The surface this nanobody covers runs from the charged side chains of a sheet, across adjoining loops, to a helix bearing both acidic and small nonpolar residues. It belongs to a predicted transcriptional regulator from Actinomycetes, possibly just one domain.

Target: MPRLGPLEAAIMDVLWSSDGPLTVREVIDRMHGRRALAYTTVMTVLTNLYRKDMVEREPAGRAYRYRPSVSREEAAAASLREVLDASSDPRSVLMHFAETASDEESTILRDGLARRSQQP

Starting nanobody: QWQLVESGGGLVQAGGSLRLSCTASGFTISIYTMGWYRQTAGNEREWVALIDFSGTTNYADSVKGRFTISRDNAKNTVYLQMNSLKPEDTAVYYCTAIRIDRSGDVIRYWGQGTPVTVSS

Predicted complex (target, then binder):
Amino acid sequence: MPRLGPLEAAIMDVLWSSDGPLTVREVIDRMHGRRALAYTTVMTVLTNLYRKDMVEREPAGRAYRYRPSVSREEAAAASLREVLDASSDPRSVLMHFAETASDEESTILRDGLARRSQQP
Amino acid sequence: QWQLVESGGGLVQAGGSLRLSCTASGFTISIYTMGWYRQTAGNEREWVALIDFSGTTNYADSVKGRFTISRDNAKNTVYLQMNSLKPEDTAVYYCTAIRIDRSGDVIRYWGQGTPVTVSS
């Protein structure tokens, strides 16, 4: 995932929190209590997210409605990769994370690694 | 070499049902968001339904209550059950797979499409 800027992340959060796709106006309305934003600013960000395949869109009259292409969980996992890539010592980061993992986390990690080794 | 192969399209009368299938080869769908899009001549591809890696489904308003997306990771296959078909559902239906890769880029694969014609 291209790294999301603060406004992109805020807009994605609105979309992930919605029951259905939203127009530019609806996104603004749900962000209204947080900050004032120009219509064209939000439209530009949503258009860029669409070009990146981060959102889908469908016609709604003369406008579009947008929804996420990927889940919040998948985007969060991609952010973890960014943290590792930015570390001067990713090996130590991974080792420490694994050594401090809970029993539940350890079970999830073992299952994920097992599934990975079974891929073609 | 990856491939998505759609099947199950055809001619059906309004009110009828069809079940589309899409089988992946060259990759395992378990970590992908899978989906169905459709396209009529002269128009952009329109999203129809998505199902993420956790099984959460989302539908375009035009198909809610009539179409059901499902996945069978063991068979590496995604399905679209289409009920109560209308002439407006006439389109070429495309399977898609989408995820965020290790570099943070969005990867999207498309199938070749299967035509569906709904006669009145």
């Amino acid at each position: 995932m291209p790294r999301l800027g603060p406004l992109e992340a805020a807009i994605m959060d609105v979309l992930w929190s919605s029951d259905g796709p939203l127009t530019v106006r609806e996104v603004i309305d749900r962000m209204h209590g947080r900050r004032a934003l120009a219509y064209t600013t939000v439209m530009t960000v949503l258009t860029n997210l669409y070009r990146k395949d981060m959102v889908e869109r469908e016609p709604a009259g003369r406008a579009y409605r947008y929804r996420p292409s990927v889940s919040r969980e998948e985007a969060a996992a991609a952010s973890l990769r960014e943290v590792l890539d930015a570390s001067s010592d990713p090996r130590s980061v991974l080792m420490h994370f694994a050594e401090t993992a809970s029993d539940e986390e350890s079970t999830i990690l073992r299952d994920g690694l097992a599934r990975r080794s079974q891929q073609p | 070499q990856w491939q998505l192969v759609e099947s199950g399209g055809g001619l059906v009368q309004a009110g009828g049902s069809l079940r589309l299938s899409c089988t992946a080869s060259g990759f395992t769908i378990s970590i992908y968001t899978m989906g169905w899009y459709r396209q009529t001549a002269g128009n952009e591809r329109e999203w129809v339904a998505l199902i993420d890696f956790s099984g959460t489904t989302n539908y375009a308003d035009s198909v809610k209550g009539r179409f059901t997306i499902s996945r069978d990771n063991a068979k590496n296959t995604v399905y679209l059950q289409m009920n109560s078909l209308k002439p407006e559902d006439t389109a070429v239906y495309y399977c898609t797979a989408i995820r965020i890769d290790r570099s943070g880029d969005v990867i999207r694969y498309w199938g070749q499409g299967t035509p569906v014609t709904v006669s009145s």

Every structure here, and every gain or loss in binding, is a computational estimate rather than a measurement. Numbering runs sequentially along each chain, without an antibody scheme. Each mutant is made from the parent, the best nanobody so far.

## Mutant 1

Problem: What do R99T and V106L do in CDR3, the third binding loop?

Solution: Predicted affinity is lower. Leu106 keeps valine's contacts with target Asp53 and Met54 and adds Pro2. Other contacts form too, but binder Ile100 loses target Val70 and Glu74, including a backbone hydrogen bond, which may outweigh the gains.

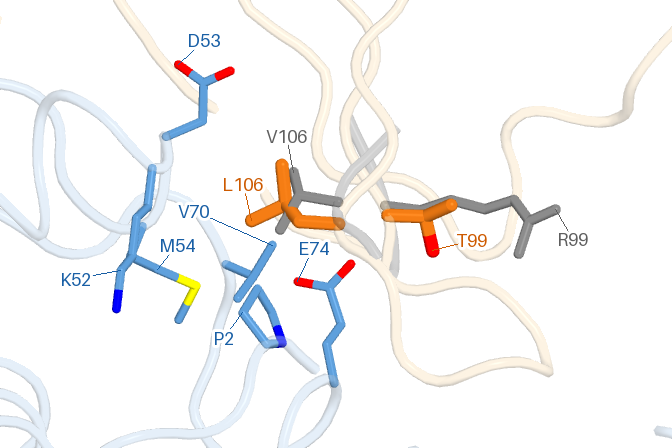
V106L and R99T near target Asp53, Met54 and Glu74, with old side chains gray, new ones orange and target residues blue. These views use one predicted model apiece and draw its polar contacts as dashes; the text counts only contacts that most of the models share.

## Mutant 2

Problem: How do S30R in CDR1 and S54M in CDR2 fare?

Solution: They are predicted to impair binding. Ser30 grazed target Gln119, and Arg30 only brushes that residue and Arg116. Met54, like serine, finds no lasting partner. The contacts do not explain the decline.

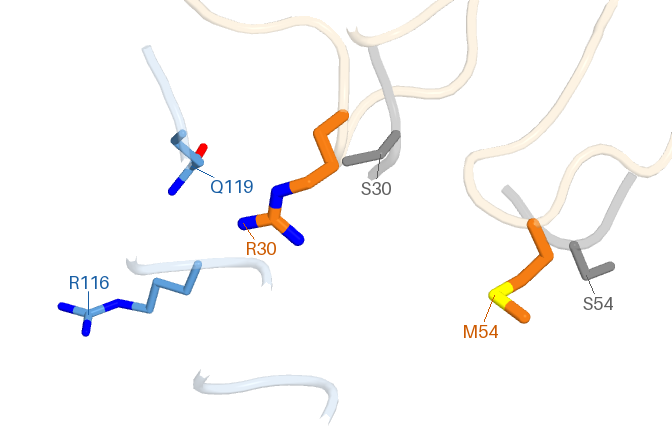
S30R and S54M, with target Arg116 and Gln119.

## Mutant 3

Problem: What follows from D52T in CDR2 with I100K in CDR3?

Solution: Predicted binding is far weaker, and the nanobody cannot be placed reliably. Asp52 only skimmed target Ser71, whereas Ile100 nestled among target Met1, Val70, Glu74, Ala75 and Ala78. Burying a charge in that largely nonpolar patch is a plausible cause.

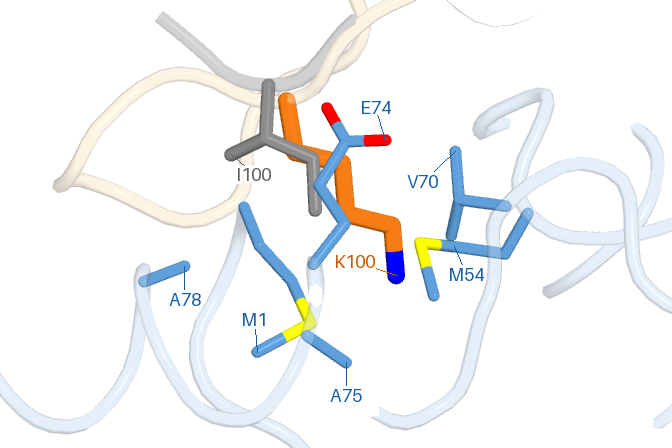
I100K laid onto the parent's pose, among target Val70, Glu74, Ala75 and Ala78.

## Mutant 4

Problem: Suppose CDR1 takes I31T while CDR3 takes I98G, D101N and V106A. What happens?

Solution: Predicted affinity is much lower, with no dependable model of the complex. Val106 had rested against target Asp53 and Met54, while the others made glancing contacts. Glycine may loosen CDR3, but no mutation is isolated.

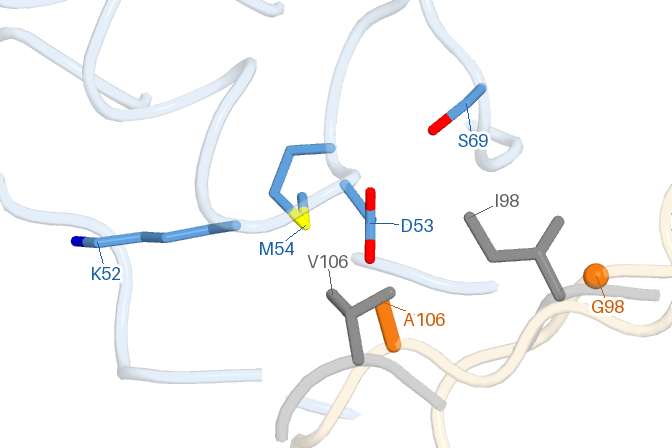
V106A and I98G beside target Asp53, Met54 and Ser69.

## Mutant 5

Problem: How does CDR3 respond to I98T, R99H, R102W and G104M?

Solution: The set is predicted to impair binding severely. Replacing Arg102 removes a positive charge near target Arg81, and the other three hardly met the target. The added bulk might not fit, though the complex is too uncertain to tell.

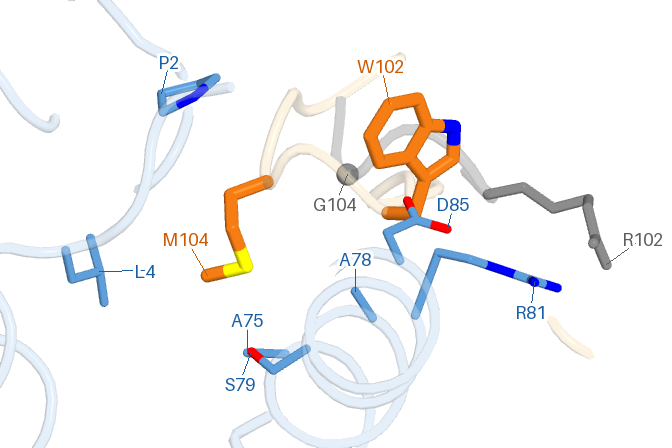
G104M and R102W, with target Pro2, Ala78 and Arg81.

## Mutant 6

Problem: What about S30R, T56R, D105Y and V106A, spanning all three loops?

Solution: Predicted affinity is higher, and this becomes the parent. Thr56 had no steady partner, but Arg56 forms a salt bridge with target Glu73. Arg30 and Tyr105 turn marginal contacts into packing against target Arg115 and Arg3, respectively; an aromatic ring suits arginine's flat end. Ala106 keeps target Asp53 but releases Met54. Any of the gains could contribute.

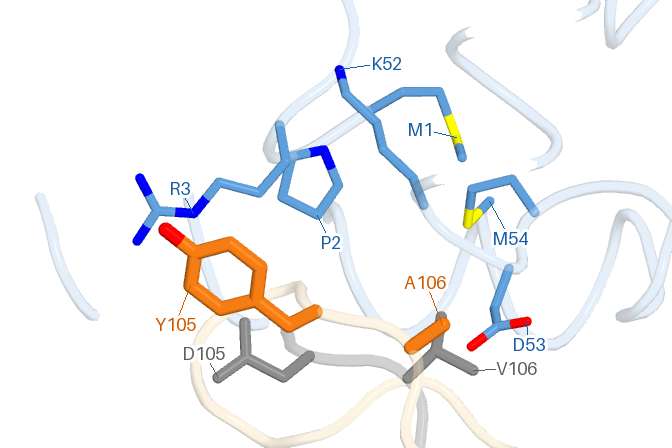
V106A and D105Y near target Arg3, Asp53 and Met54.

## Mutant 7

Problem: Where do R99T, S103D, Y105D and A106L, all in CDR3, lead?

Solution: Predicted binding is much weaker, and no trustworthy arrangement emerges. In the parent, target Arg3 had a backbone hydrogen bond with Ser103 and lay against Tyr105. Aspartates might seem attractive beside arginine, but perhaps cannot replace the ring's packing.

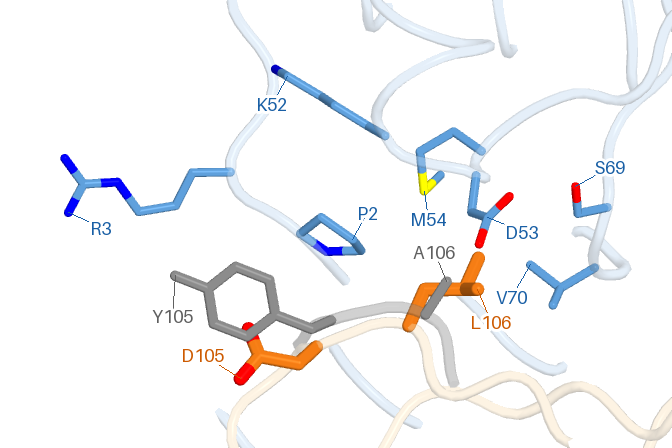
A106L and Y105D, with target Arg3, Asp53 and Met54.

## Mutant 8

Problem: What comes of the charge changes R30E in CDR1 and N58R in CDR2?

Solution: Predicted affinity is far lower, leaving the nanobody's position unresolved. Arg30 had leaned on target Arg115, and Asn58 hydrogen-bonded to target Arg67. An arginine at 58 may repel that former partner.

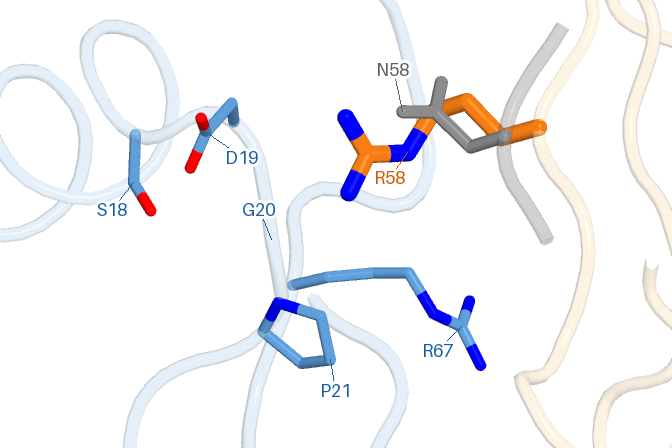
N58R, with target Ser18, Asp19 and Arg67.

## Mutant 9

Problem: Which way do I98K and I100L in CDR3 move binding?

Solution: Predicted binding is weaker. Ile98 lay against target Asp53 and Val70; lysine makes a salt bridge to Asp53 and hydrogen bonds to Ser69. Meanwhile, Leu100 loses isoleucine's contacts with target Met54, Ala75 and Ala78. The new polar bonds, which cost lysine some of its water, may not repay the lost packing.

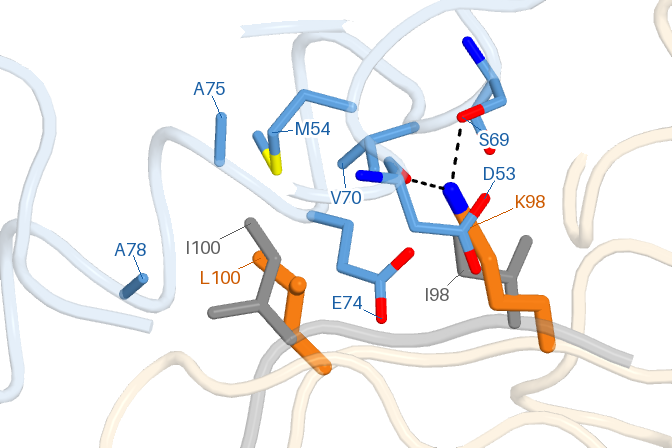
I100L and I98K among target Asp53, Ser69, Val70 and Glu74.

## Mutant 10

Problem: What do R30S, N58R, I98V and Y105E do across the three loops?

Solution: They are predicted to impair binding greatly. Ser30 loses target Arg115, Arg58 leaves target Arg67, and Glu105 gives up target Arg3. Framework Trp47 also parts from target Glu58. Val98 still meets target Val70 and adds Ser69, so the other mutations look likelier causes.

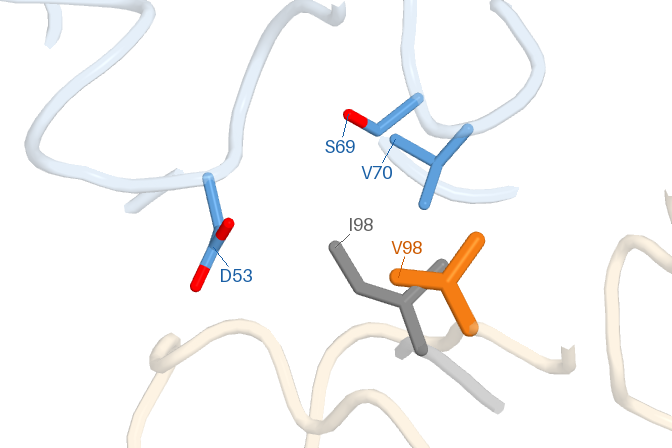
I98V beside target Asp53, Ser69 and Val70.

## Mutant 11

Problem: How does N58I in CDR2 combine with I98T, R102Q and Y105F in CDR3?

Solution: This mutant's predicted affinity is lower. Gln102 removes the like-charge pairing with target Arg81, but Ile58 cannot keep the hydrogen bond to target Arg67, and Phe105 scarcely reaches target Arg3. Binder Ile100 also loses its backbone bond with target Glu74. These losses probably add up.

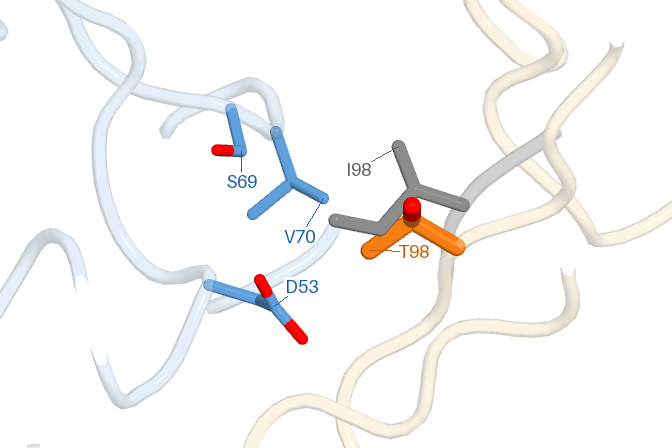
I98T near target Asp53, Ser69 and Val70.

## Mutant 12

Problem: What is the effect of R30Y in CDR1 with I100V in CDR3?

Solution: Predicted binding is far weaker, with no credible placement. Valine is one carbon short of the isoleucine that reached target Met54, Val70, Ala75 and Ala78. It may underfill that patch, although removing Arg30 from target Arg115 could matter too.

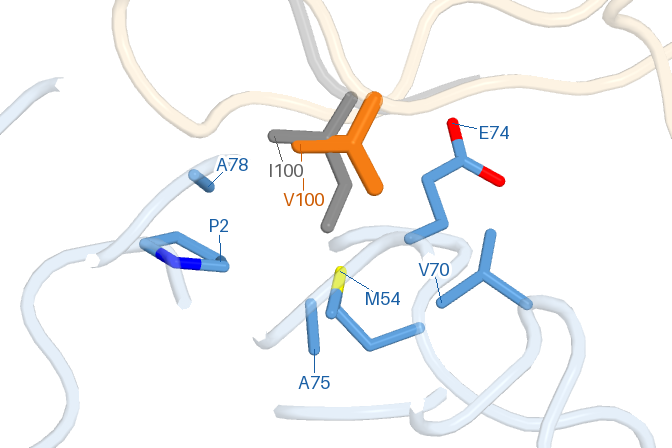
I100V among target Met54, Val70, Ala75 and Ala78.

## Mutant 13

Problem: What if two arginines change, through R56L in CDR2 and R108Y in CDR3?

Solution: Predicted affinity is much lower, and the binding geometry becomes uncertain. Arg56 paired with target Glu73, and Arg108 with target Asp53 and Glu56. Neutral replacements cannot make these salt bridges, which likely explains the drop.

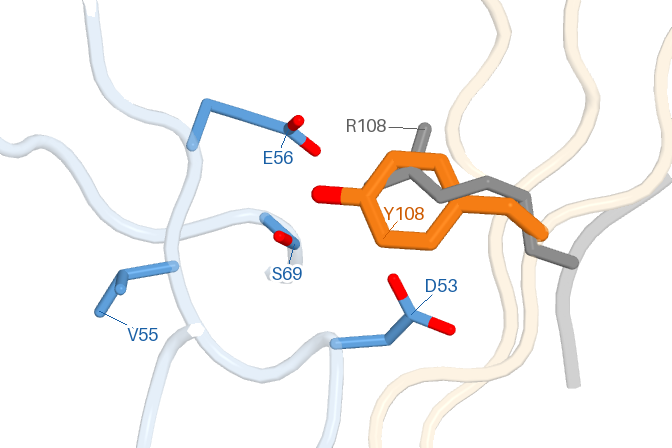
R108Y laid onto the parent's pose, beside target Asp53 and Glu56.

## Mutant 14

Problem: How do S54L in CDR2 and I98V in CDR3 compare with the parent?

Solution: The pair is predicted to improve binding and is carried forward. Where Ser54 had no stable contact, Leu54 lies against target Glu73, plausibly along its carbon stem. Val98 trades target Asp53 and Val70 for Ser69. Either mutation could be responsible.

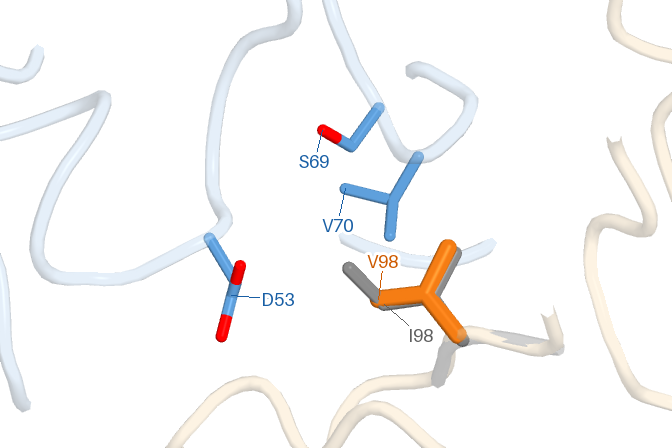
I98V, with target Asp53, Ser69 and Val70.

## Mutant 15

Problem: What results from R56G in CDR2 and A106V in CDR3?

Solution: Predicted binding is much weaker, without a convincing complex. Ala106 touched target Asp53, as valine did in the starting design. Suspicion therefore falls on Gly56, which removes the salt bridge to target Glu73 and adds flexibility.

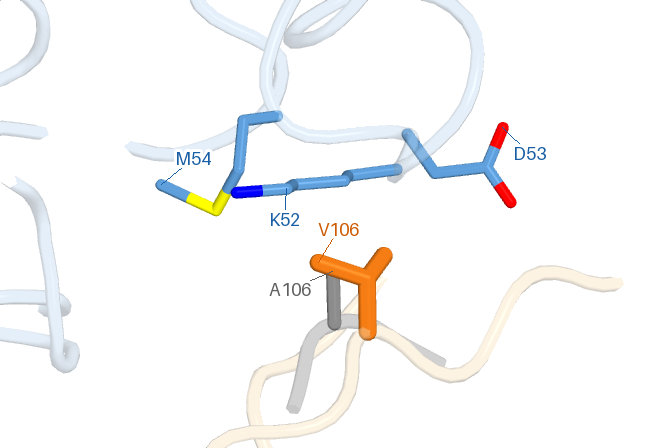
A106V near target Lys52, Asp53 and Met54.

## Mutant 16

Problem: What happens with I31T and Y32F in CDR1, Y59E in CDR2 and R99T in CDR3?

Solution: Predicted affinity is higher, and all four are kept. Positions 31 and 99 only graze target Glu74 before and after, and 32 still has no steady partner. Glu59 newly brushes target Arg67, perhaps with some charge attraction, but these faint contacts explain little.

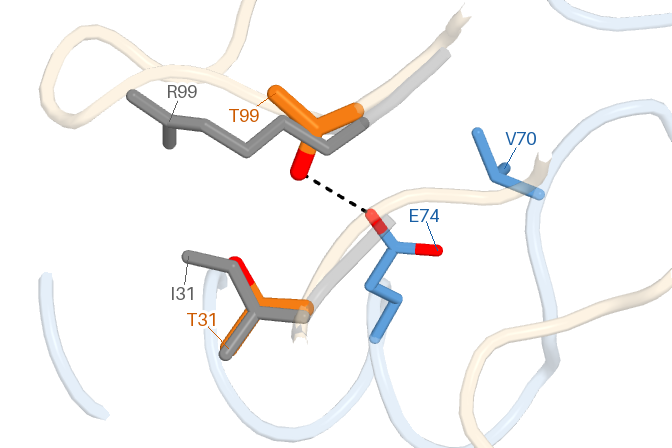
R99T and I31T, with target Val70 and Glu74.

## What the target wants

Mutant 16 is the best design overall, with far higher predicted affinity than the start. It carries S30R, I31T, Y32F, S54L, T56R, Y59E, I98V, R99T, D105Y and V106A.

Final nanobody: QWQLVESGGGLVQAGGSLRLSCTASGFTIRTFTMGWYRQTAGNEREWVALIDFLGRTNEADSVKGRFTISRDNAKNTVYLQMNSLKPEDTAVYYCTAVTIDRSGYAIRYWGQGTPVTVSS

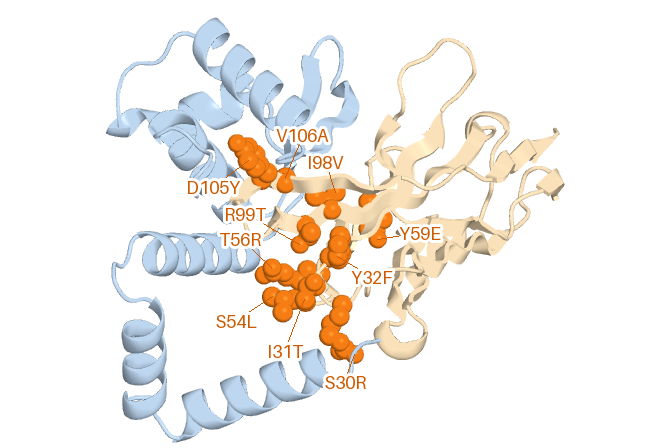
The final complex, with the target pale blue, the binder pale orange and side chains that differ from the start as orange spheres.

The predictions favor isoleucine at binder position 100, against target Val70, Glu74 and Ala75, and arginines facing acids: Arg56 at target Glu73, and Arg108 at target Asp53 and Glu56. Around these, they favor Tyr105 against target Arg3, neutral, polar Asn58 beside target Arg67, and packing from Arg30, Phe53 and Leu54. Framework Tyr37, Glu44, Trp47 and Asp61, never varied, meet the target's sheet through aromatic packing and salt bridges.

They disfavor lysine or even close nonpolar relatives at 100, arginine at 58, acids at 105, and loss of the salt-bridging arginines. Because the mutations always come in groups, each preference remains an inference.